Student: The target is a NIPSNAP domain-containing protein from Pseudonocardiaceae, with this sequence: MSAEHPIVARMRLLRRMGFHQDCIYDECFATVTVYFWRVWRGVRDAVLAYSADECSAYRVWAEDFDERNPFVVDADLRLWGRVGDFLDVTAELLSLAHPRAPGHFPSGQPPAR

The starting design is a 78-residue minibinder: NSLGYFYMGGAENEEKAIKIAEKLLEEAKKENYDKEKIRKLVDELFEIMMFARPLKKEDMKKIVEVLRKVAKKVEEEQ

Backbone model:
């Protein structure tokens, strides 16, 4: 039995959870960023992996997302954001309750609407 | 350490990545290409990019171009 590296296993989990996997080449700095993203129930989740040890992840309403620059999301627009290693940021991202989930309200009350 | 990509020198990482990209392009040219082989090769390239950073600008650009060309061909069949 061959053991799968935890990072490879997490990349596979992201694909199962609906993330697309792409790369972004920055001609200015001659660098590549591995980019994982999904649009899920109106939010865009994204992970920008500069390396396995240096990642930036965020969640934003899909309607607020600017596809032309996934590296920059205004702090006022982010529903959540974190920097850290790949396993930590993706574990936290996958654990987030959806902003429209029933348990999102204090004391469990559903929205009045 | 079983994941030598973190600890390999830049020249070794570049040589491996370019060889994988060449294999990927050669397989994608076939009328009867093996989708599983394509998937494994793509996974290997992304692993190198996740674990290692010191690739030359020219090699990085080539790798990205190969990945996009292969994604386009696979997309036409899915």
């Amino acid at each position: 039995m061959s053991a799968e590296h935890p990072i490879v296993a997490r990349m596979r989990l992201l694909r199962r959870m609906g993330f697309h996997q792409d790369c972004i080449y920055d001609e200015c700095f001659a660098t590549v960023t591995v980019y994982f993203w999904r649009v899920w129930r109106g939010v865009r989740d994204a992970v920008l992996a500069y390396s396995a040890d240096e990642c930036s992840a965020y969640r934003v309403w899909a309607e607020d997302f600017d596809e032309r620059n996934p590296f920059v999301v205004d702090a006022d627009l982010r529903l959540w954001g974190r920097v850290g290693d790949f396993l930590d940021v993706t574990a936290e991202l996958l654990s987030l309750a959806h902003p429209r989930a029933p348990g999102h309200f204090p004391s469990g009350q559903p929205p009045a609407r | 350490n079983s994941l030598g990509y973190f600890y390999m020198g830049g020249a070794e990482n570049e040589e491996k990545a370019i060889k994988i990209a060449e294999k990927l392009l050669e397989e994608a040219k076939k009328e009867n290409y093996d989708k599983e082989k394509i998937r494994k090769l793509v996974d290997e390239l992304f692993e190198i990019m996740m674990f290692a950073r010191p690739l030359k600008k020219e090699d990085m650009k080539k790798i990205v171009e190969v990945l996009r060309k292969v994604a386009k061909k696979v997309e036409e069949e899915q």

What is the site like?

Tutor: The target offers helical residues, including Ile7, Val8, Met11, Arg12 and Arg15, and strand residues, including Gln21, Tyr25, Val32 and Val34. All structures and binding effects here are predicted by computation, not measured. The starting design, our first template, has no reliably modelled placement on the target.

Student: What does Met49Ser/Met50Phe do in the binder's second helix?

Tutor: The predicted effect is negative. Neither template nor variant docks convincingly, so contacts offer no explanation.

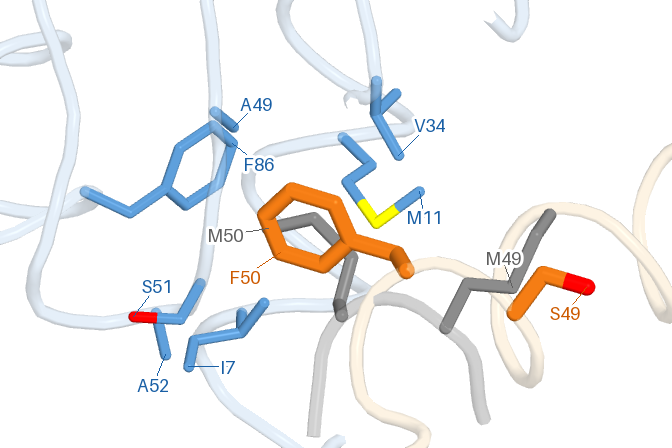
Met49Ser/Met50Phe near target Ile7, Met11 and Val34, with old side chains gray, new ones orange and target residues blue. Each close-up shows one of several predicted models, with close polar atoms joined by dashes; the description keeps to bonds found in a majority of the models.

Student: And Phe46Tyr/Met49Tyr, in the same helix?

Tutor: Predicted binding is weaker. The placement stays uncertain, and neither tyrosine can be blamed individually.

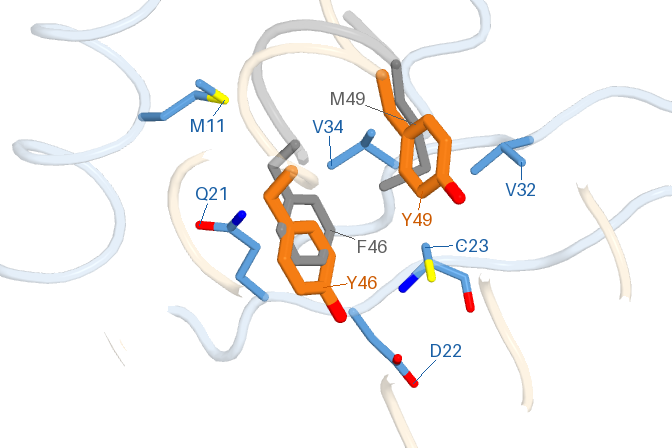
Phe46Tyr/Met49Tyr near target Gln21, Val32 and Val34.

Student: What about Phe46Ala?

Tutor: It is predicted to be strongly beneficial. A well-defined complex appears, with Ala46 against the target's Gln21 and Val34. The aromatic ring may have kept the helix from settling there. This variant becomes the template.

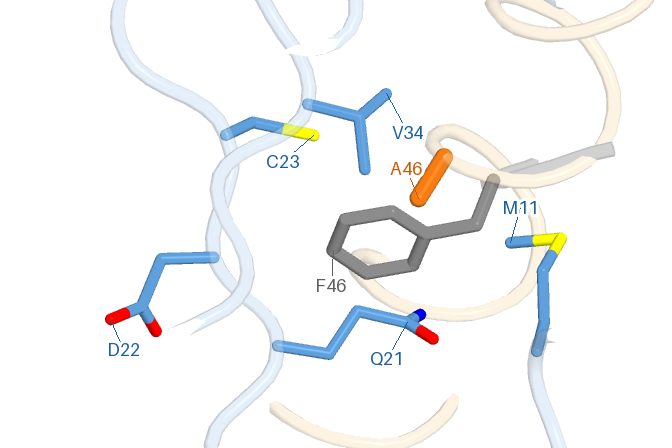
Phe46Ala near target Gln21 and Val34.

Student: How does Arg68Thr fare, in the third helix?

Tutor: The predicted effect is negative. Arg68 lies against the target's Tyr25 and forms a salt bridge with its Glu27. Short, uncharged threonine only touches Glu27, and binder Leu67 also loses contact with target Val32.

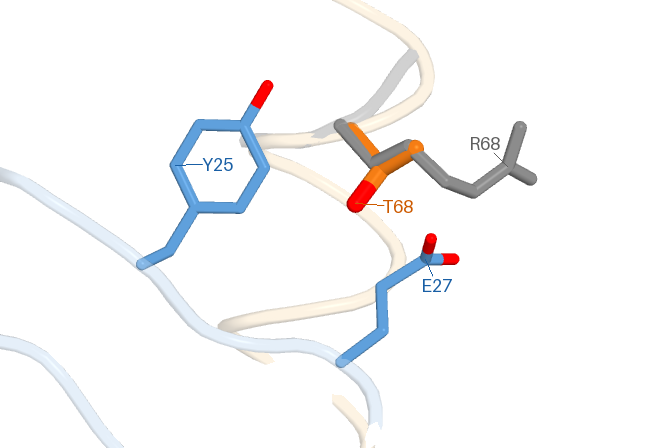
Arg68Thr with target Tyr25 and Glu27.

Student: And Glu47Leu, in the second helix?

Tutor: Predicted binding is much weaker. Glu47 rests on target Met11, whereas the leucine variant has no dependable placement. Leucine could suit a methionine neighbour, so the lost carboxylate may be what matters.

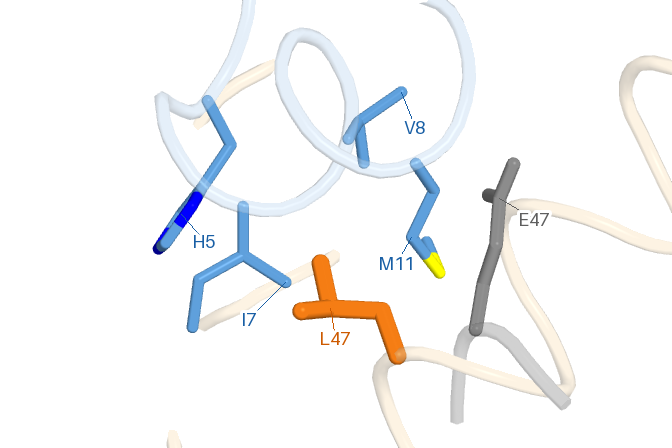
Glu47Leu near target Val8 and Met11.

Student: What happens with Met50Thr?

Tutor: It is predicted to be strongly deleterious. Met50 nestles among the target's Ile7, Met11, Val34, Ala49, Ala52 and Phe86, and makes a backbone hydrogen bond with Ala52. With threonine, docking becomes uncertain, probably because a short, polar side chain cannot fill this hydrophobic pocket.

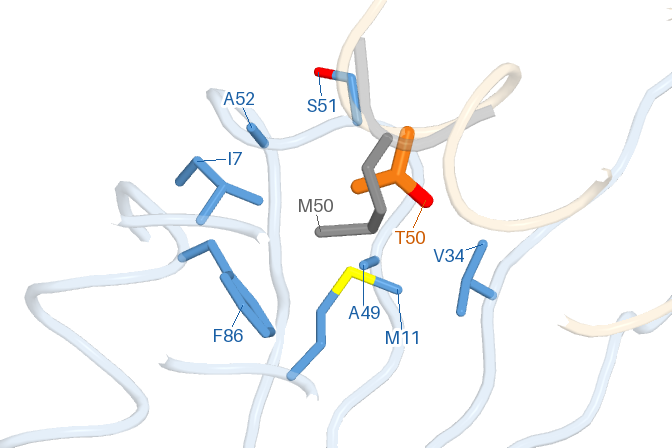
Met50Thr laid onto the template's pose, with target Ile7, Met11, Val34 and Phe86.

Student: And Met49Ser by itself?

Tutor: The predicted effect is strongly negative. Met49 packs against target Val32, while serine only grazes it and a few neighbours. Binder Leu67 loses Val32 too, suggesting that methionine supports a shared hydrophobic patch.

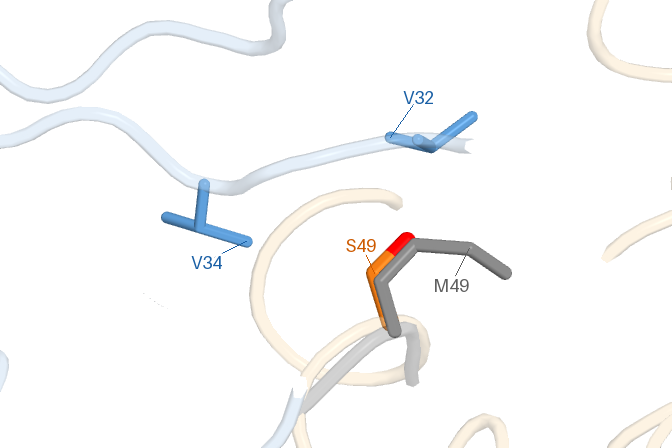
Met49Ser with target Val32 and Val34.

Student: What of Phe51Glu/Val64Leu, one in each of those helices?

Tutor: Predicted binding is far weaker. Glu51 keeps the target's His5 and Val8 but loses Ile7, and Leu64 keeps its Tyr25 and Ala30 but loses Glu27. Binder Met50 also leaves target Ala52. New salt bridges from binder Glu47 to target Arg12 and Arg15 evidently do not compensate. Either substitution could be responsible.

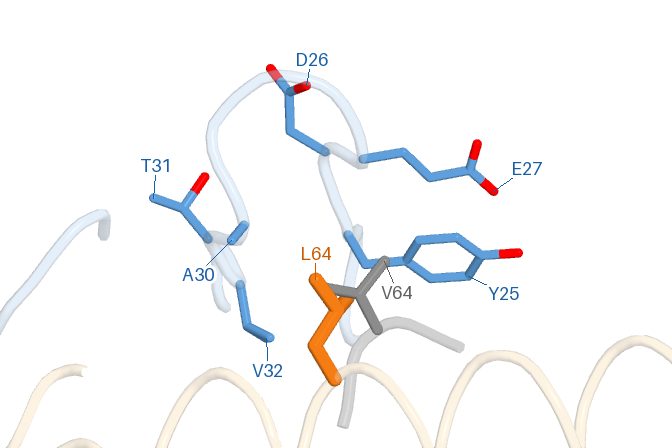
Val64Leu with target Tyr25, Glu27 and Ala30.

Student: How about Met50Ile/Ala71Leu?

Tutor: The pair is predicted to be highly deleterious. The binder shifts, and Ile50 misses the target's Ile7, Met11 and Phe86. In the third helix, Leu71 merely brushes target Cys23 and Tyr25, much as alanine brushes Tyr25. Branched isoleucine may lack methionine's reach, though its effect is not isolated.

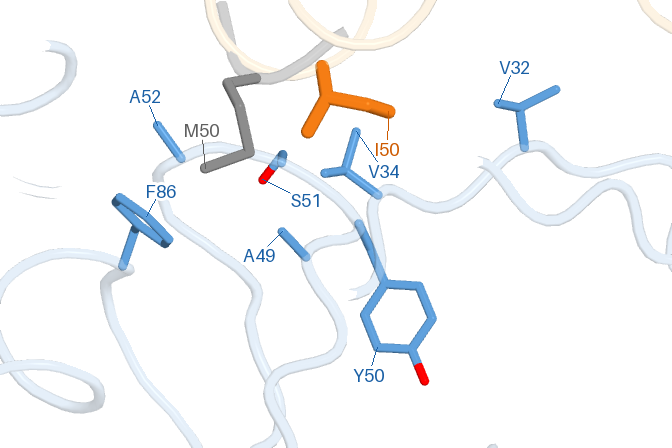
Met50Ile with target Val34, Ala49 and Phe86.

Student: And Phe51Tyr?

Tutor: The predicted effect is positive, making this the new template. Tyrosine keeps the target's His5 and Val8 but gives up Ile7, and binder Met50 loses its backbone hydrogen bond. Meanwhile, binder Glu47 gains salt bridges to target Arg12 and Arg15. These may help, but they also form in Phe51Glu/Val64Leu, so they cannot be the whole explanation.

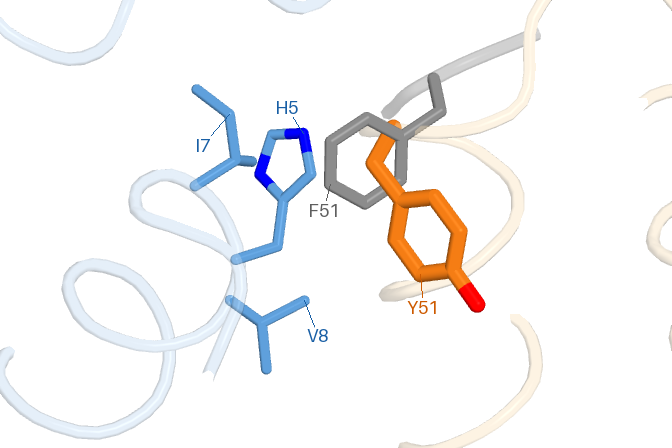
Phe51Tyr with target His5, Ile7 and Val8.

Student: What does Asp43Lys/Lys61Ala do?

Tutor: Predicted binding is much weaker. In the second helix, Asp43 hydrogen-bonds to target Gln21, whereas Lys43 brings a positive charge beside target Arg15. Binder Glu47 loses its bridge to target Arg12, and binder Arg39 lets go of target Gln21 and Asp22. Position 61 hardly reaches target Ala30 either way, so repulsion at 43 is the likelier cause.

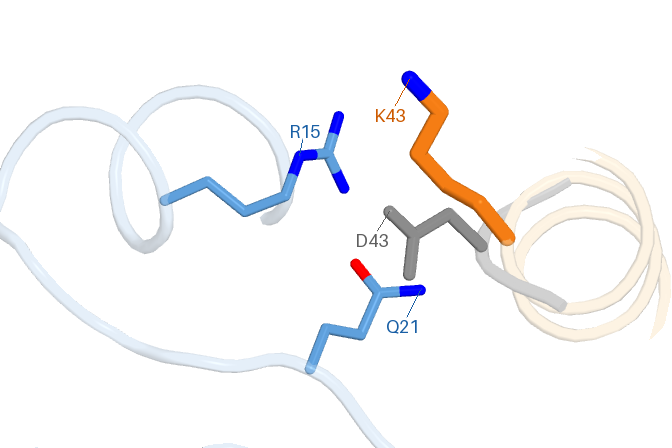
Asp43Lys with target Arg15 and Gln21.

Student: And Val64Ile?

Tutor: It is predicted to be deleterious. Isoleucine keeps valine's contacts with target Tyr25, Glu27 and Ala30 and adds Thr31 and Val32, but binder Lys57 loses its hydrogen bond to the backbone of target Phe29. The extra bulk may nudge the third helix out of position.

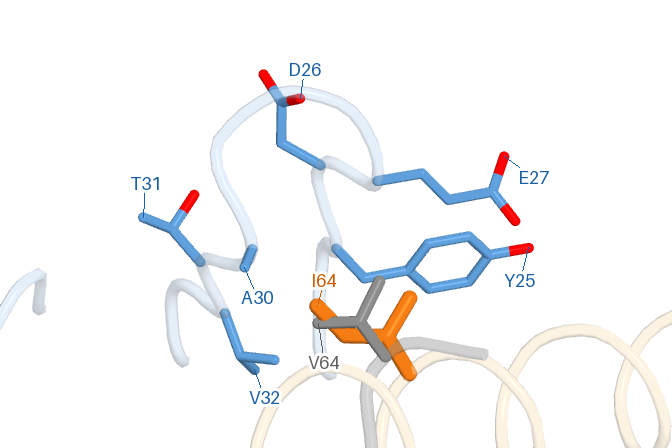
Val64Ile with target Tyr25, Glu27, Ala30, Thr31 and Val32.

Student: What about Arg53Leu/Lys57Gly?

Tutor: The predicted effect is negative. Arg53, in a loop, and Lys57, in the third helix, hydrogen-bond to the target's backbone at Tyr50 and Phe29 respectively. Neither replacement has a side chain that can do this, and neither stays in contact. Their separate costs are unknown.

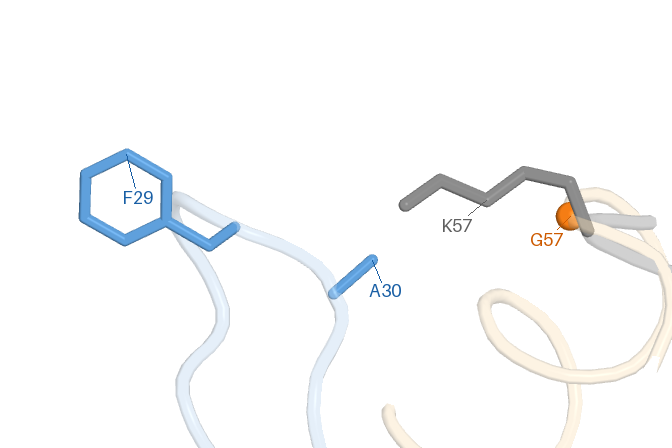
Lys57Gly with target Phe29 and Ala30.

Student: How does Leu67Asn turn out?

Tutor: Predicted binding is far weaker. Leu67, in the third helix, covers the target's Tyr25 and Val32, and with asparagine no clear binding arrangement remains. A polar amide probably suits that greasy surface poorly.

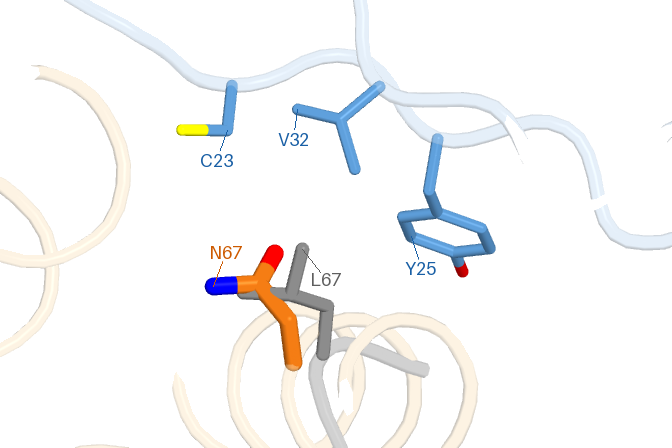
Leu67Asn laid onto the template's pose, with target Tyr25 and Val32.

Student: And Glu47Trp?

Tutor: It is predicted to be strongly deleterious. In this template, Glu47 lies against the target's Val8 and Met11 while pairing with its Arg12 and Arg15. Tryptophan, like leucine, cannot form salt bridges and leaves the placement uncertain, which points to a need for negative charge.

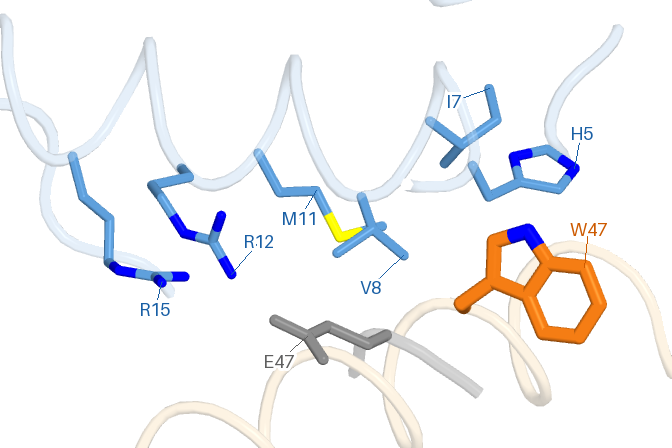
Glu47Trp near target Val8, Met11, Arg12 and Arg15.

Student: What about Glu47Trp/Met60Trp?

Tutor: The predicted effect is strongly negative. Met60, in the third helix, lies along target Ala30, Thr31 and Val32, but the variant has no trustworthy placement. Glu47Trp alone does that too, so this says little about Trp60.

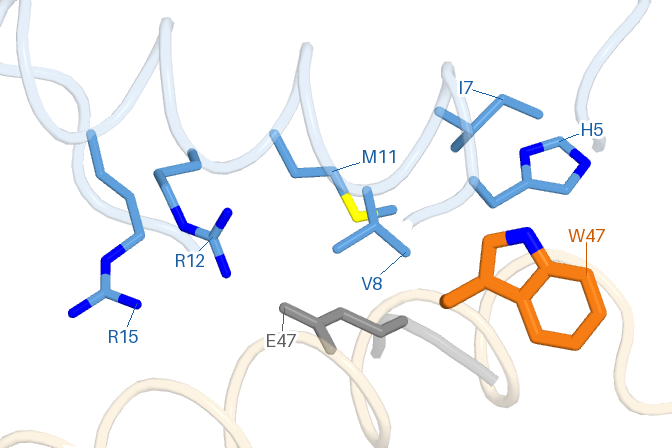
Glu47Trp near target Met11, Arg12 and Arg15.

Student: And Tyr33Val/Ala71Lys?

Tutor: Predicted binding is stronger, and both substitutions enter the template. Loop position 33 makes no lasting target contact with either residue, and Lys71, like alanine, only skims target Tyr25. Binder Arg39 even loses its bonds to target Gln21 and Asp22. The contacts do not explain the gain, and neither substitution can take sole credit.

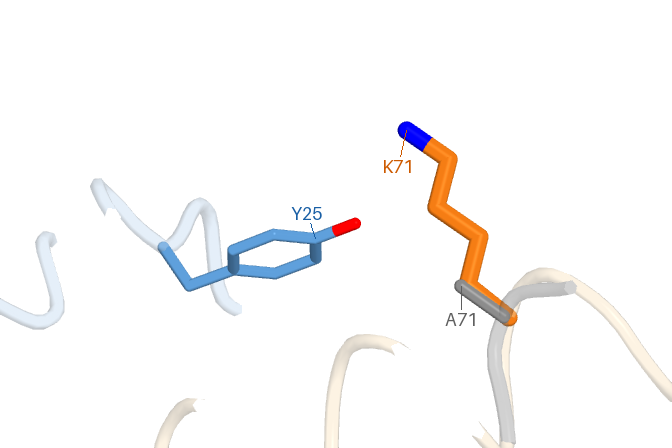
Ala71Lys with target Tyr25.

Student: Which design is best overall?

Tutor: The one carrying Tyr33Val/Phe46Ala/Phe51Tyr/Ala71Lys, with a confidently modelled interface and much stronger predicted binding than the start: NSLGYFYMGGAENEEKAIKIAEKLLEEAKKENVDKEKIRKLVDELAEIMMYARPLKKEDMKKIVEVLRKVKKKVEEEQ

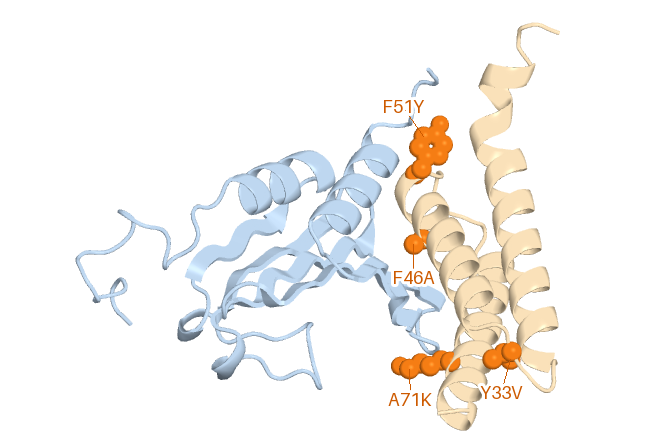
The final complex, with the target pale blue, the binder pale orange and side chains that differ from the start as orange spheres.

Student: So what does this target want from a binder?

Tutor: The predictions favor two helices with closely fitted hydrophobic side chains and polar partners alongside. In the second helix, they favor small alanine at 46 against target Val34, methionine at 49 over target Val32, and methionine at 50 in the pocket around target Ile7, Met11 and Phe86. Tyrosine suits 51, beside target His5. Acidic residues are preferred at 43 and 47, with aspartate meeting target Gln21 and glutamate pairing with target Arg12 and Arg15.

In the third helix, they favor compact valine at 64 and hydrophobic leucine at 67, both on target Tyr25, and arginine at 68 for target Glu27. Met60 and Lys57 also contribute contacts, though neither is changed alone.

The predictions argue against an aromatic ring at 46, hydrophobic replacements at 47, short polar residues at 49, 50, 67 or 68, extra bulk at 64 and, less certainly, positive charge at 43.